Fitting a nanobody to the signal recognition particle 9 kDa protein

A tyrosine on a β-strand of the target gathers residues from both CDR1 and CDR2 of the starting nanobody around itself. It belongs to the signal recognition particle 9 kDa protein of Chromadorea, at a site formed by strands and neighboring helices. All structures and outcomes here are computed predictions, not laboratory measurements.

Target sequence: MTYFTNWEEFSKAVERLYASNPTRCRFVVKYEHKKGKMVLKMTDDVVCVQYGTDQLQDVKRLEKLTATLMRNIVAK

Starting nanobody: QVQLQESGGGLVQAGGSLRLSCVASGRIDDDTLMVWFRQAPGKERKFVAAIIAEKIDYAESVKGRFTISRDNAKNTVHLQMNSLKPEDTAVYYCHSYSGRPLGQYWGKGTQVTVSS

In silico complex, binder last:
């Protein structure tokens, strides 16, 4: 389980994890009340990578990343 | 994982209002992120509004016109859309990021059509 504080590093780790197991990958987002942060998690149920943010606007970055990954699924 | 069903779309004249609903199949709570997106024909899906805990955010193009709200007792999130414009025409999707596989990420959505 790896926790990132940099978006670009998180997104690269997500892409690598997705490439290794594209059919099992899923995003889970939960709010951590104690930290006041939204935690974005990508997992294939074996490996987990996480990114924490106090900026709800980062949902836009998450959707863009998701769309990029989804294009790869459709292209196959 | 939670399944979501969008409803409330329709055809409306510019300046009109619509209220969209997103009903969850399981319990949702304050730590669940709920997001509305929309996709116009031939364009990429775009962010509209999000709610998590007490935090709310809107796309600039809808701020002041749209209101997102959550009714946890009914497992429902709403999008109140006022002062609608033709550029709001799109299929509207809700999503909770509750662990759906990427290939099963988006449902059919609900169509909103705003005529001039």
């Amino acid at each position: 389980m790896t926790y990132f504080t940099n978006w670009e590093e998180f997104s690269k780790a997500v892409e690598r994890l997705y490439a290794s197991n594209p059919t099992r990958c899923r995003f889970v987002v939960k709010y951590e009340h104690k930290k006041g942060k939204m935690v974005l998690k990508m997992t294939d149920d074996v490996v987990c990578v996480q990114y924490g943010t106090d900026q709800l606007q980062d949902v836009k970055r998450l959707e863009k990343l998701t769309a990029t990954l989804m294009r790869n699924i459709v292209a196959k | 994982q939670v399944q979501l069903q969008e409803s409330g779309g329709g055809l409306v004249q510019a300046g009109g209002s619509l209220r969209l609903s997103c009903v969850a199949s399981g319990r949702i709570d304050d730590d669940t992120l709920m997001v509305w997106f929309r996709q116009a024909p031939g364009k990429e899906r775009k962010f509209v509004a999000a709610i998590i805990a007490e935090k709310i955010d809107y796309a600039e193009s809808v701020k002041g016109r749209f209101t997102i709200s959550r009714d946890n007792a009914k497992n429902t999130v709403h999008l109140q859309m006022n002062s609608l414009k033709p550029e709001d025409t799109a299929v509207y999707y809700c999503h909770s990021y509750s662990g759906r596989p990427l290939g099963q990420y988006w449902g059919k959505g609900t169509q909103v059509t705003v005529s001039s």

Numbering runs sequentially along each chain, without an antibody scheme. Each candidate is made from the current lead and compared with it, beginning with the starting nanobody. All substitutions are in the binder.

The first candidate combines K55P in CDR2 with G99S in CDR3. K55 rests against the tyrosine, target Y31, while G99 shares a backbone hydrogen bond with target F27. Predicted affinity falls sharply, and the binder can no longer be placed reliably. Proline may distort CDR2, but the effects of the two substitutions cannot be separated.

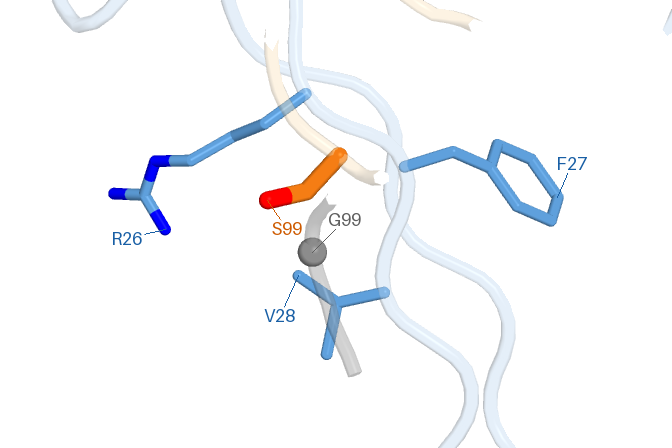
G99S near target R26, F27 and V28, with the old side chain in gray, the new one in orange and target residues in blue. Each close-up shows one of several predicted models, with close polar atoms joined by dashes; the text counts only contacts that most of the models share.

Y97L and P101V both alter CDR3. Y97 contacts target V29 and L62 and makes a backbone hydrogen bond with V29; P101 only grazes target T23, C25 and R26. The pair is computed to be favorable, and this candidate becomes the current lead. L97 meets target V59, L62 and E63. V101 lies against target Y18, F27 and L69, taking over the latter two from binder L102, and bonds to the backbone of target C25. Either substitution could be improving the nonpolar fit.

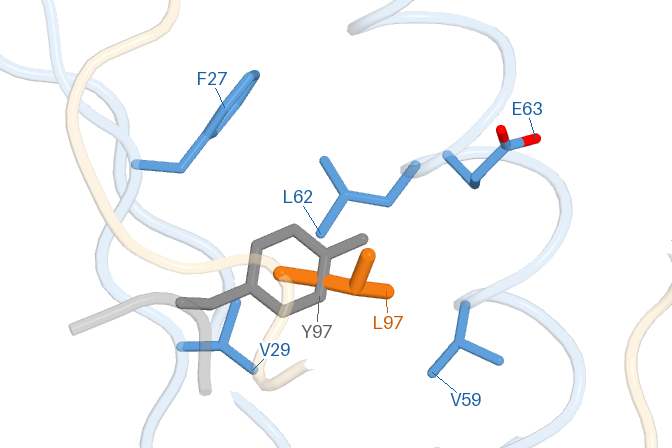
Y97L with target F27, V29, V59, L62 and E63.

V101P restores proline in place of the valine that touches target Y18, F27 and L69. The modelled interaction gets much weaker. Proline merely brushes target C25, without the packing or the hydrogen bond. Valine therefore matters in this lead, plausibly because it offers both a branched nonpolar side chain and the backbone NH that proline lacks.

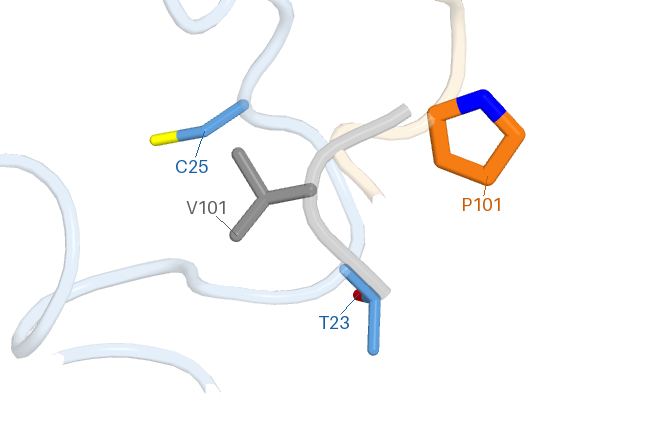
V101P with target T23 and C25, the old binder laid onto the new pose.

E54H replaces a CDR2 glutamate that scarcely reaches target Y31. Predicted affinity is essentially unchanged, so the lead keeps glutamate. Histidine does settle against the tyrosine, but this added contact apparently contributes little.

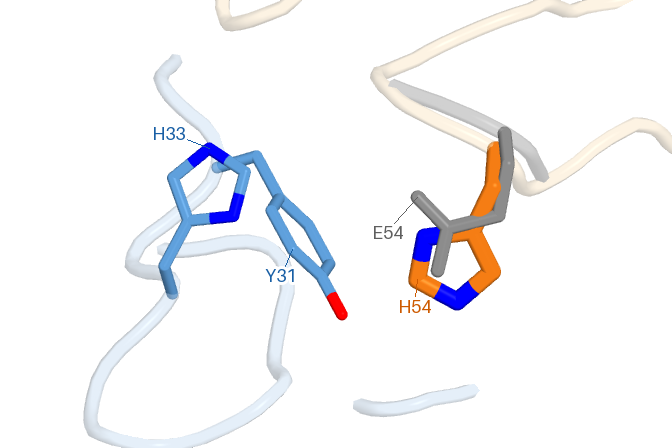
E54H with target Y31 and H33.

In CDR3, Q104V changes a glutamine that lightly touches the target's helical T66 and M70. The substitution is computed to be unfavorable. Valine still skims T66, and such a small difference in contacts does not explain the loss.

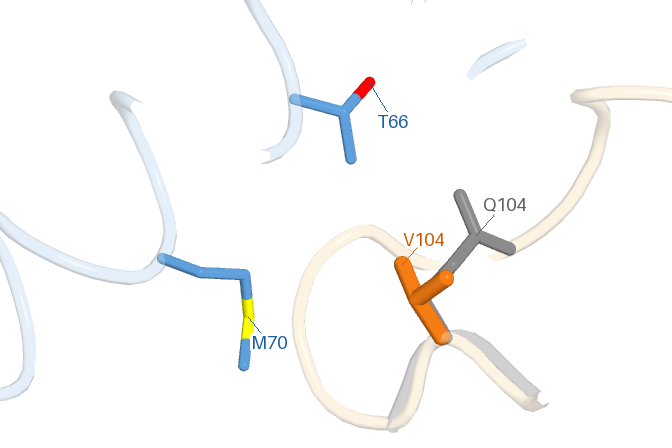
Q104V with target T66 and M70.

G99W puts tryptophan where glycine supplies only a backbone hydrogen bond to target F27. Predicted affinity rises, and W99 joins L97 and V101 in the current lead. The bond survives, and the residue now contacts target Y18, C25, R26, F27 and M42, while binder L102 gains target L69 and M70. Covering this largely nonpolar surface with a broad ring probably outweighs the lost salt bridges from binder D29 and R45 to target K30 and E63, respectively.

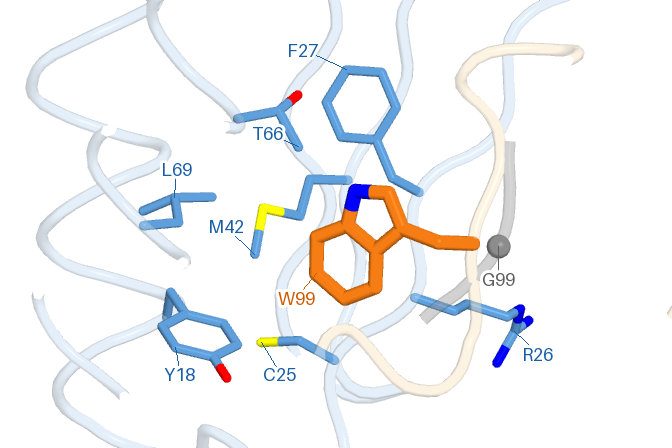
G99W with target Y18, C25, R26, F27, M42, T66 and L69.

L33G removes a CDR1 side chain that sits against target V29, M38 and V59. The result is computed to be strongly unfavorable. Glycine hardly reaches V29, and although binder L97 picks up that contact, the missing leucine likely leaves a gap over this hydrophobic patch.

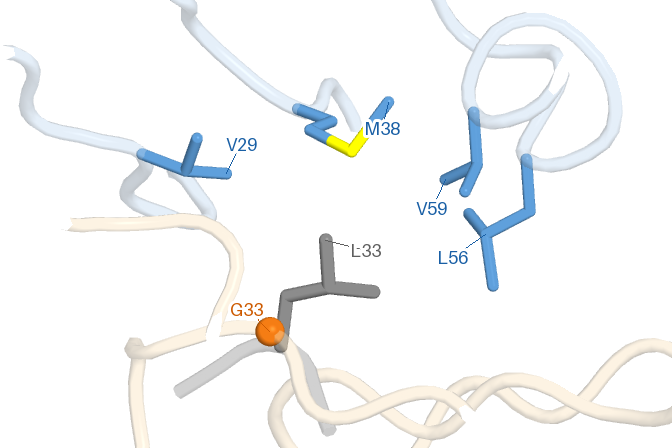
L33G with target V29, M38, L56 and V59.

L102V shortens the CDR3 leucine that contacts Y18, L69, M70 and I73 on the target's helices. The modelled interaction gets weaker. Valine keeps all of these except L69, which binder W99 now touches. The extra reach of leucine seems to fill this space better.

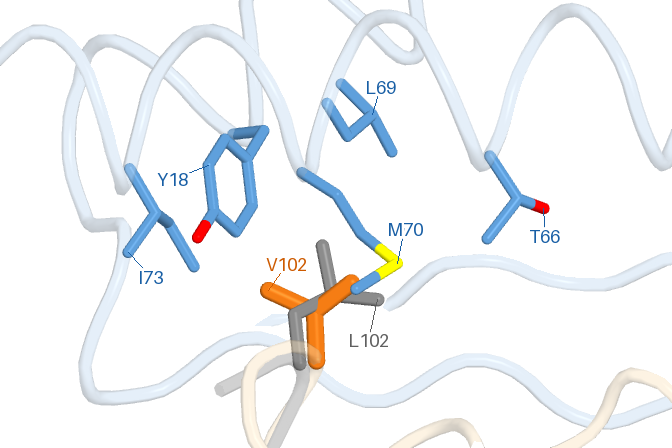
L102V with target Y18, T66, L69, M70 and I73.

I52D introduces aspartate in CDR2, where isoleucine lies among target Y31, M38 and L56. Predicted affinity falls steeply, and no dependable binding arrangement emerges. A likely cause is the cost of stripping water from a carboxylate to place it against mostly nonpolar side chains.

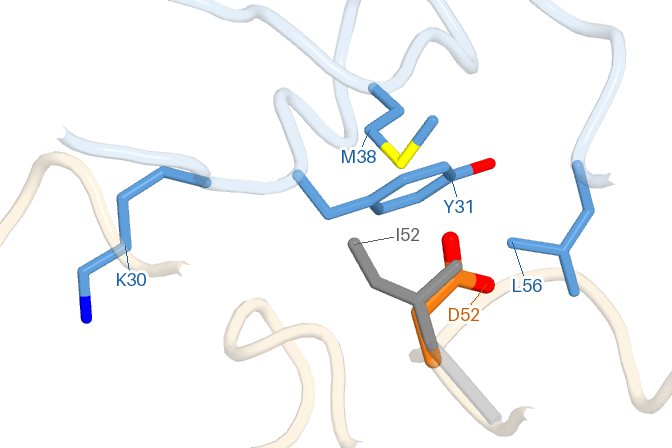
I52D with target K30, Y31, M38 and L56, the variant laid onto the earlier design's pose.

S98L exchanges a CDR3 serine that hydrogen-bonds to the backbone of target V29. The modelled interaction becomes far weaker. Leucine contacts target V28 instead, and the binder shifts: its D31 loses a backbone bond to target Y31, its I52 leaves target M38, and its W99 leaves target Y18. A small polar residue appears to let the loop sit close to the strand, as a bulky one cannot.

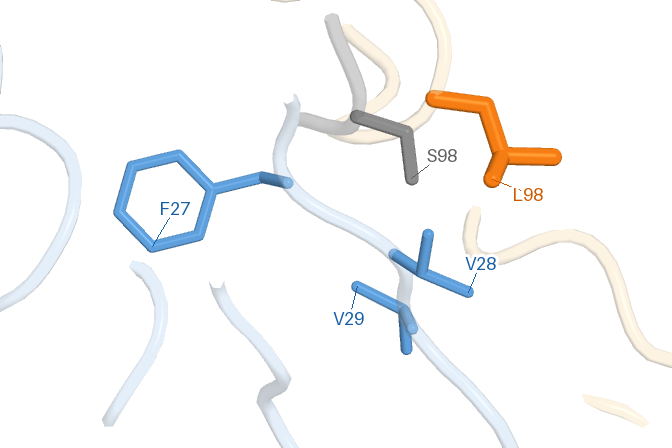
S98L with target F27, V28 and V29.

The next candidate carries D31Y and L33W in CDR1. Binder D31 rests on target Y31 and bonds to its backbone, while L33 covers target V29, M38 and V59. Together the substitutions are computed to be highly unfavorable. The new tyrosine touches target Y31 and H33 but lacks the backbone bond. W33 adds target L40 and L56, and binder W99 loses target C25. The larger rings may push the loop out of position despite touching more of the target, though neither can be blamed alone.

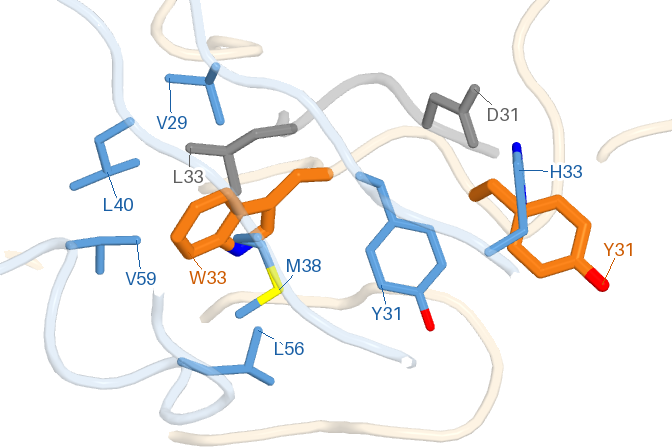
L33W and D31Y with target V29, Y31, H33, M38, L40, L56 and V59.

A53L enlarges a CDR2 alanine that contacts target Y31. Predicted affinity holds about level, and the lead stands. Leucine also reaches target H33, and binder D29 regains its salt bridge to target K30. There seems to be room for bulk here, but little reward for it.

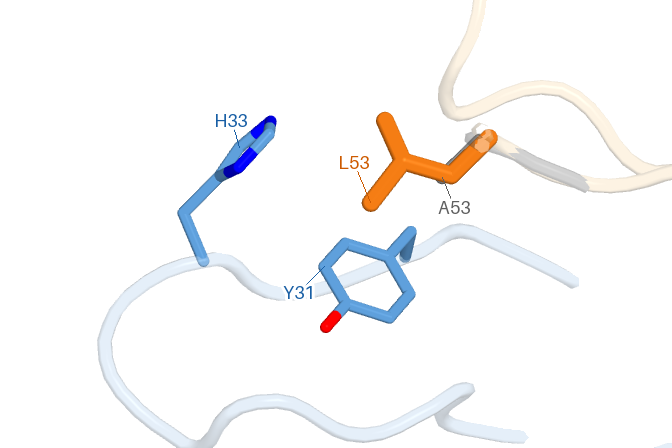
A53L with target Y31 and H33.

R100T and L102T place two threonines in CDR3. R100 lies against target R26, bringing positive charges together, and L102 contacts target Y18, L69, M70 and I73. Predicted affinity falls. T100 still touches R26, but T102 has no lasting contact, and binder W99 trades target Y18 and C25 for L69 and M70. Lost hydrophobic packing may outweigh any relief of repulsion, although neither substitution is tested alone.

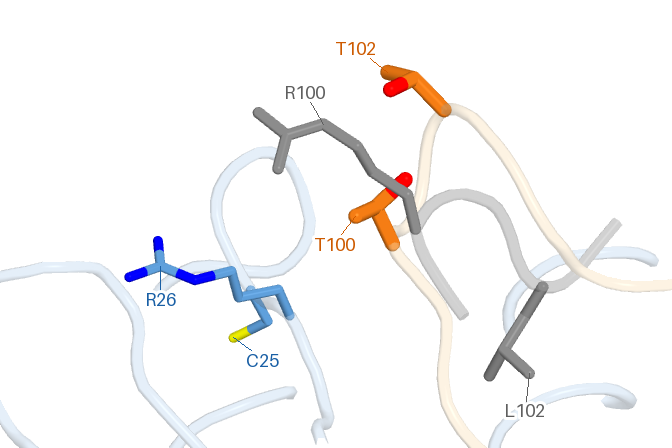
L102T and R100T with target C25 and R26, the old binder laid onto the new pose.

L97Y returns the starting tyrosine to a position where leucine now touches target V59 and L62. The modelled interaction weakens greatly. Tyrosine contacts target V29, L62 and T66 and hydrogen-bonds to E63, but gives up V59. Binder W99 also loses target C25, and binder Y105 loses target T66. This reversal isolates the value of leucine, which probably fits against the helix without crowding its neighbors.

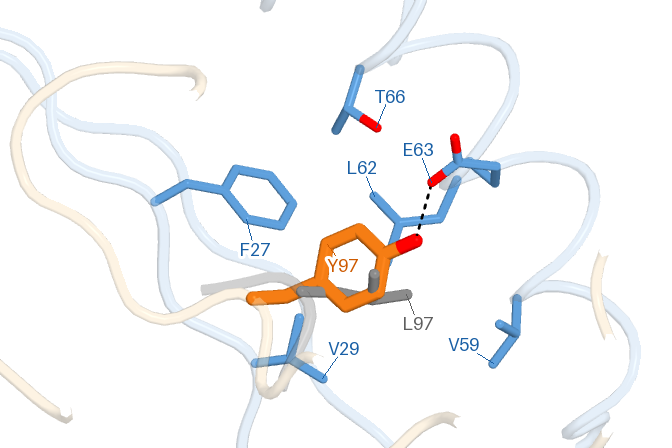
L97Y with target F27, V29, V59, L62, E63 and T66.

L102P puts proline in place of the leucine spanning target Y18, L69, M70 and I73. It is computed to be unfavorable. Only the Y18 contact remains, which suggests, as valine does, that this position needs a longer nonpolar side chain.

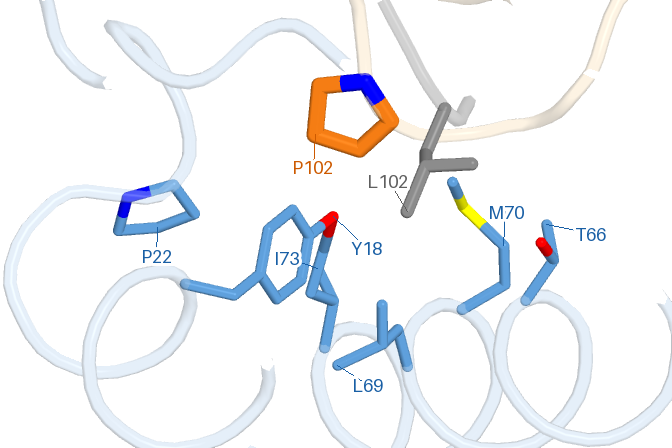
L102P with target Y18, P22, T66, L69, M70 and I73.

D31L and A53T alter two binder residues that lie against target Y31, with D31 also bonding to its backbone. Predicted affinity falls a long way, and the binder's placement becomes uncertain. Aspartate may help hold CDR1 in shape for that bond, but the branched threonine could also interfere.

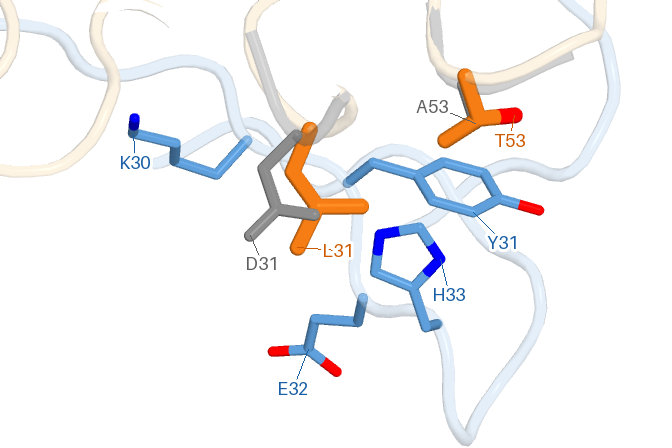
D31L and A53T with target K30, Y31, E32 and H33, the variant laid onto the earlier design's pose.

Another candidate joins D29Y in CDR1 with I52L in CDR2. D29 has only glancing contact with target K30, while I52 sits among target Y31, M38 and L56. The modelled interaction gets much weaker. Binder Y29 finds no consistent partner, and L52 keeps the neighbors of isoleucine. Binder D31 loses its backbone bond, and binder V35 and W99 lose target V59 and C25, respectively. Either substitution might disturb how the loops sit on the target.

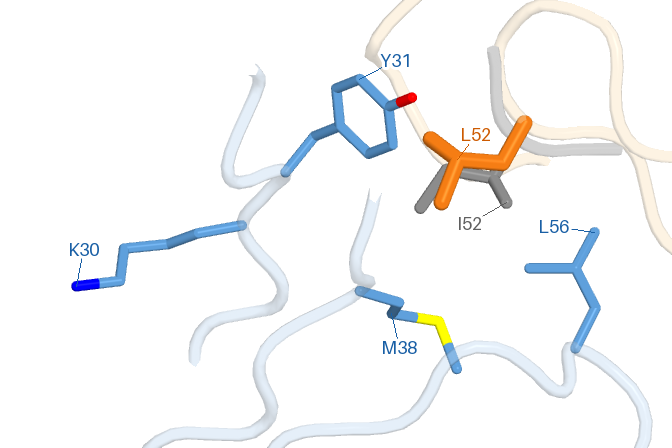
I52L with target K30, Y31, M38 and L56.

The best design overall carries Y97L, G99W and P101V, all in CDR3. Its predicted affinity is far above that of the starting nanobody, and its interface is modelled with moderate confidence.

Final nanobody: QVQLQESGGGLVQAGGSLRLSCVASGRIDDDTLMVWFRQAPGKERKFVAAIIAEKIDYAESVKGRFTISRDNAKNTVHLQMNSLKPEDTAVYYCHSLSWRVLGQYWGKGTQVTVSS

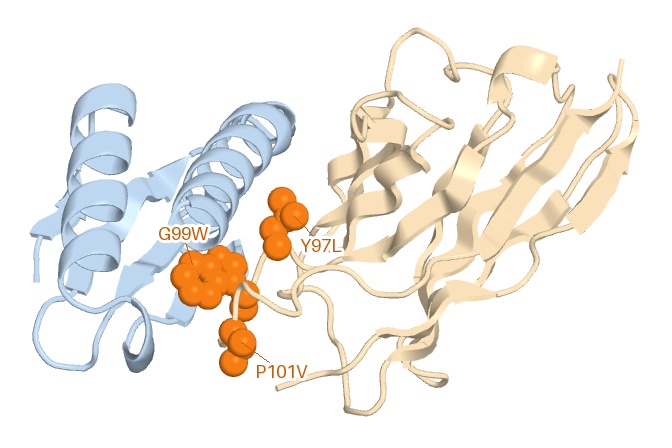
The whole final complex, with the target in pale blue, the binder in pale orange and side chains that differ from the start as orange spheres.

Against this target, the predictions favor well-fitted hydrophobic side chains around hydrogen bonds to the strand backbone. In CDR3, that means leucine at 97 against target V59 and L62, tryptophan at 99 over target Y18, F27 and M42, and leucine at 102 reaching target L69, M70 and I73. Valine is preferred to proline at 101, although it is no longer a main contact once W99 is present. Binder L33 and I52 cover the nonpolar surface formed by target V29, M38, L56 and V59, while the small polar D31 and S98 bond to the backbones of target Y31 and V29.

The predictions disfavor charge at binder position 52, glycine at 33, tyrosine at 97, leucine at 98 and shorter side chains at 102, as well as both paired changes that replace D31. Extra contacts from positions 53 and 54 make little difference. Added bulk is favored where it covers open hydrophobic surface and leaves the backbone bonds intact.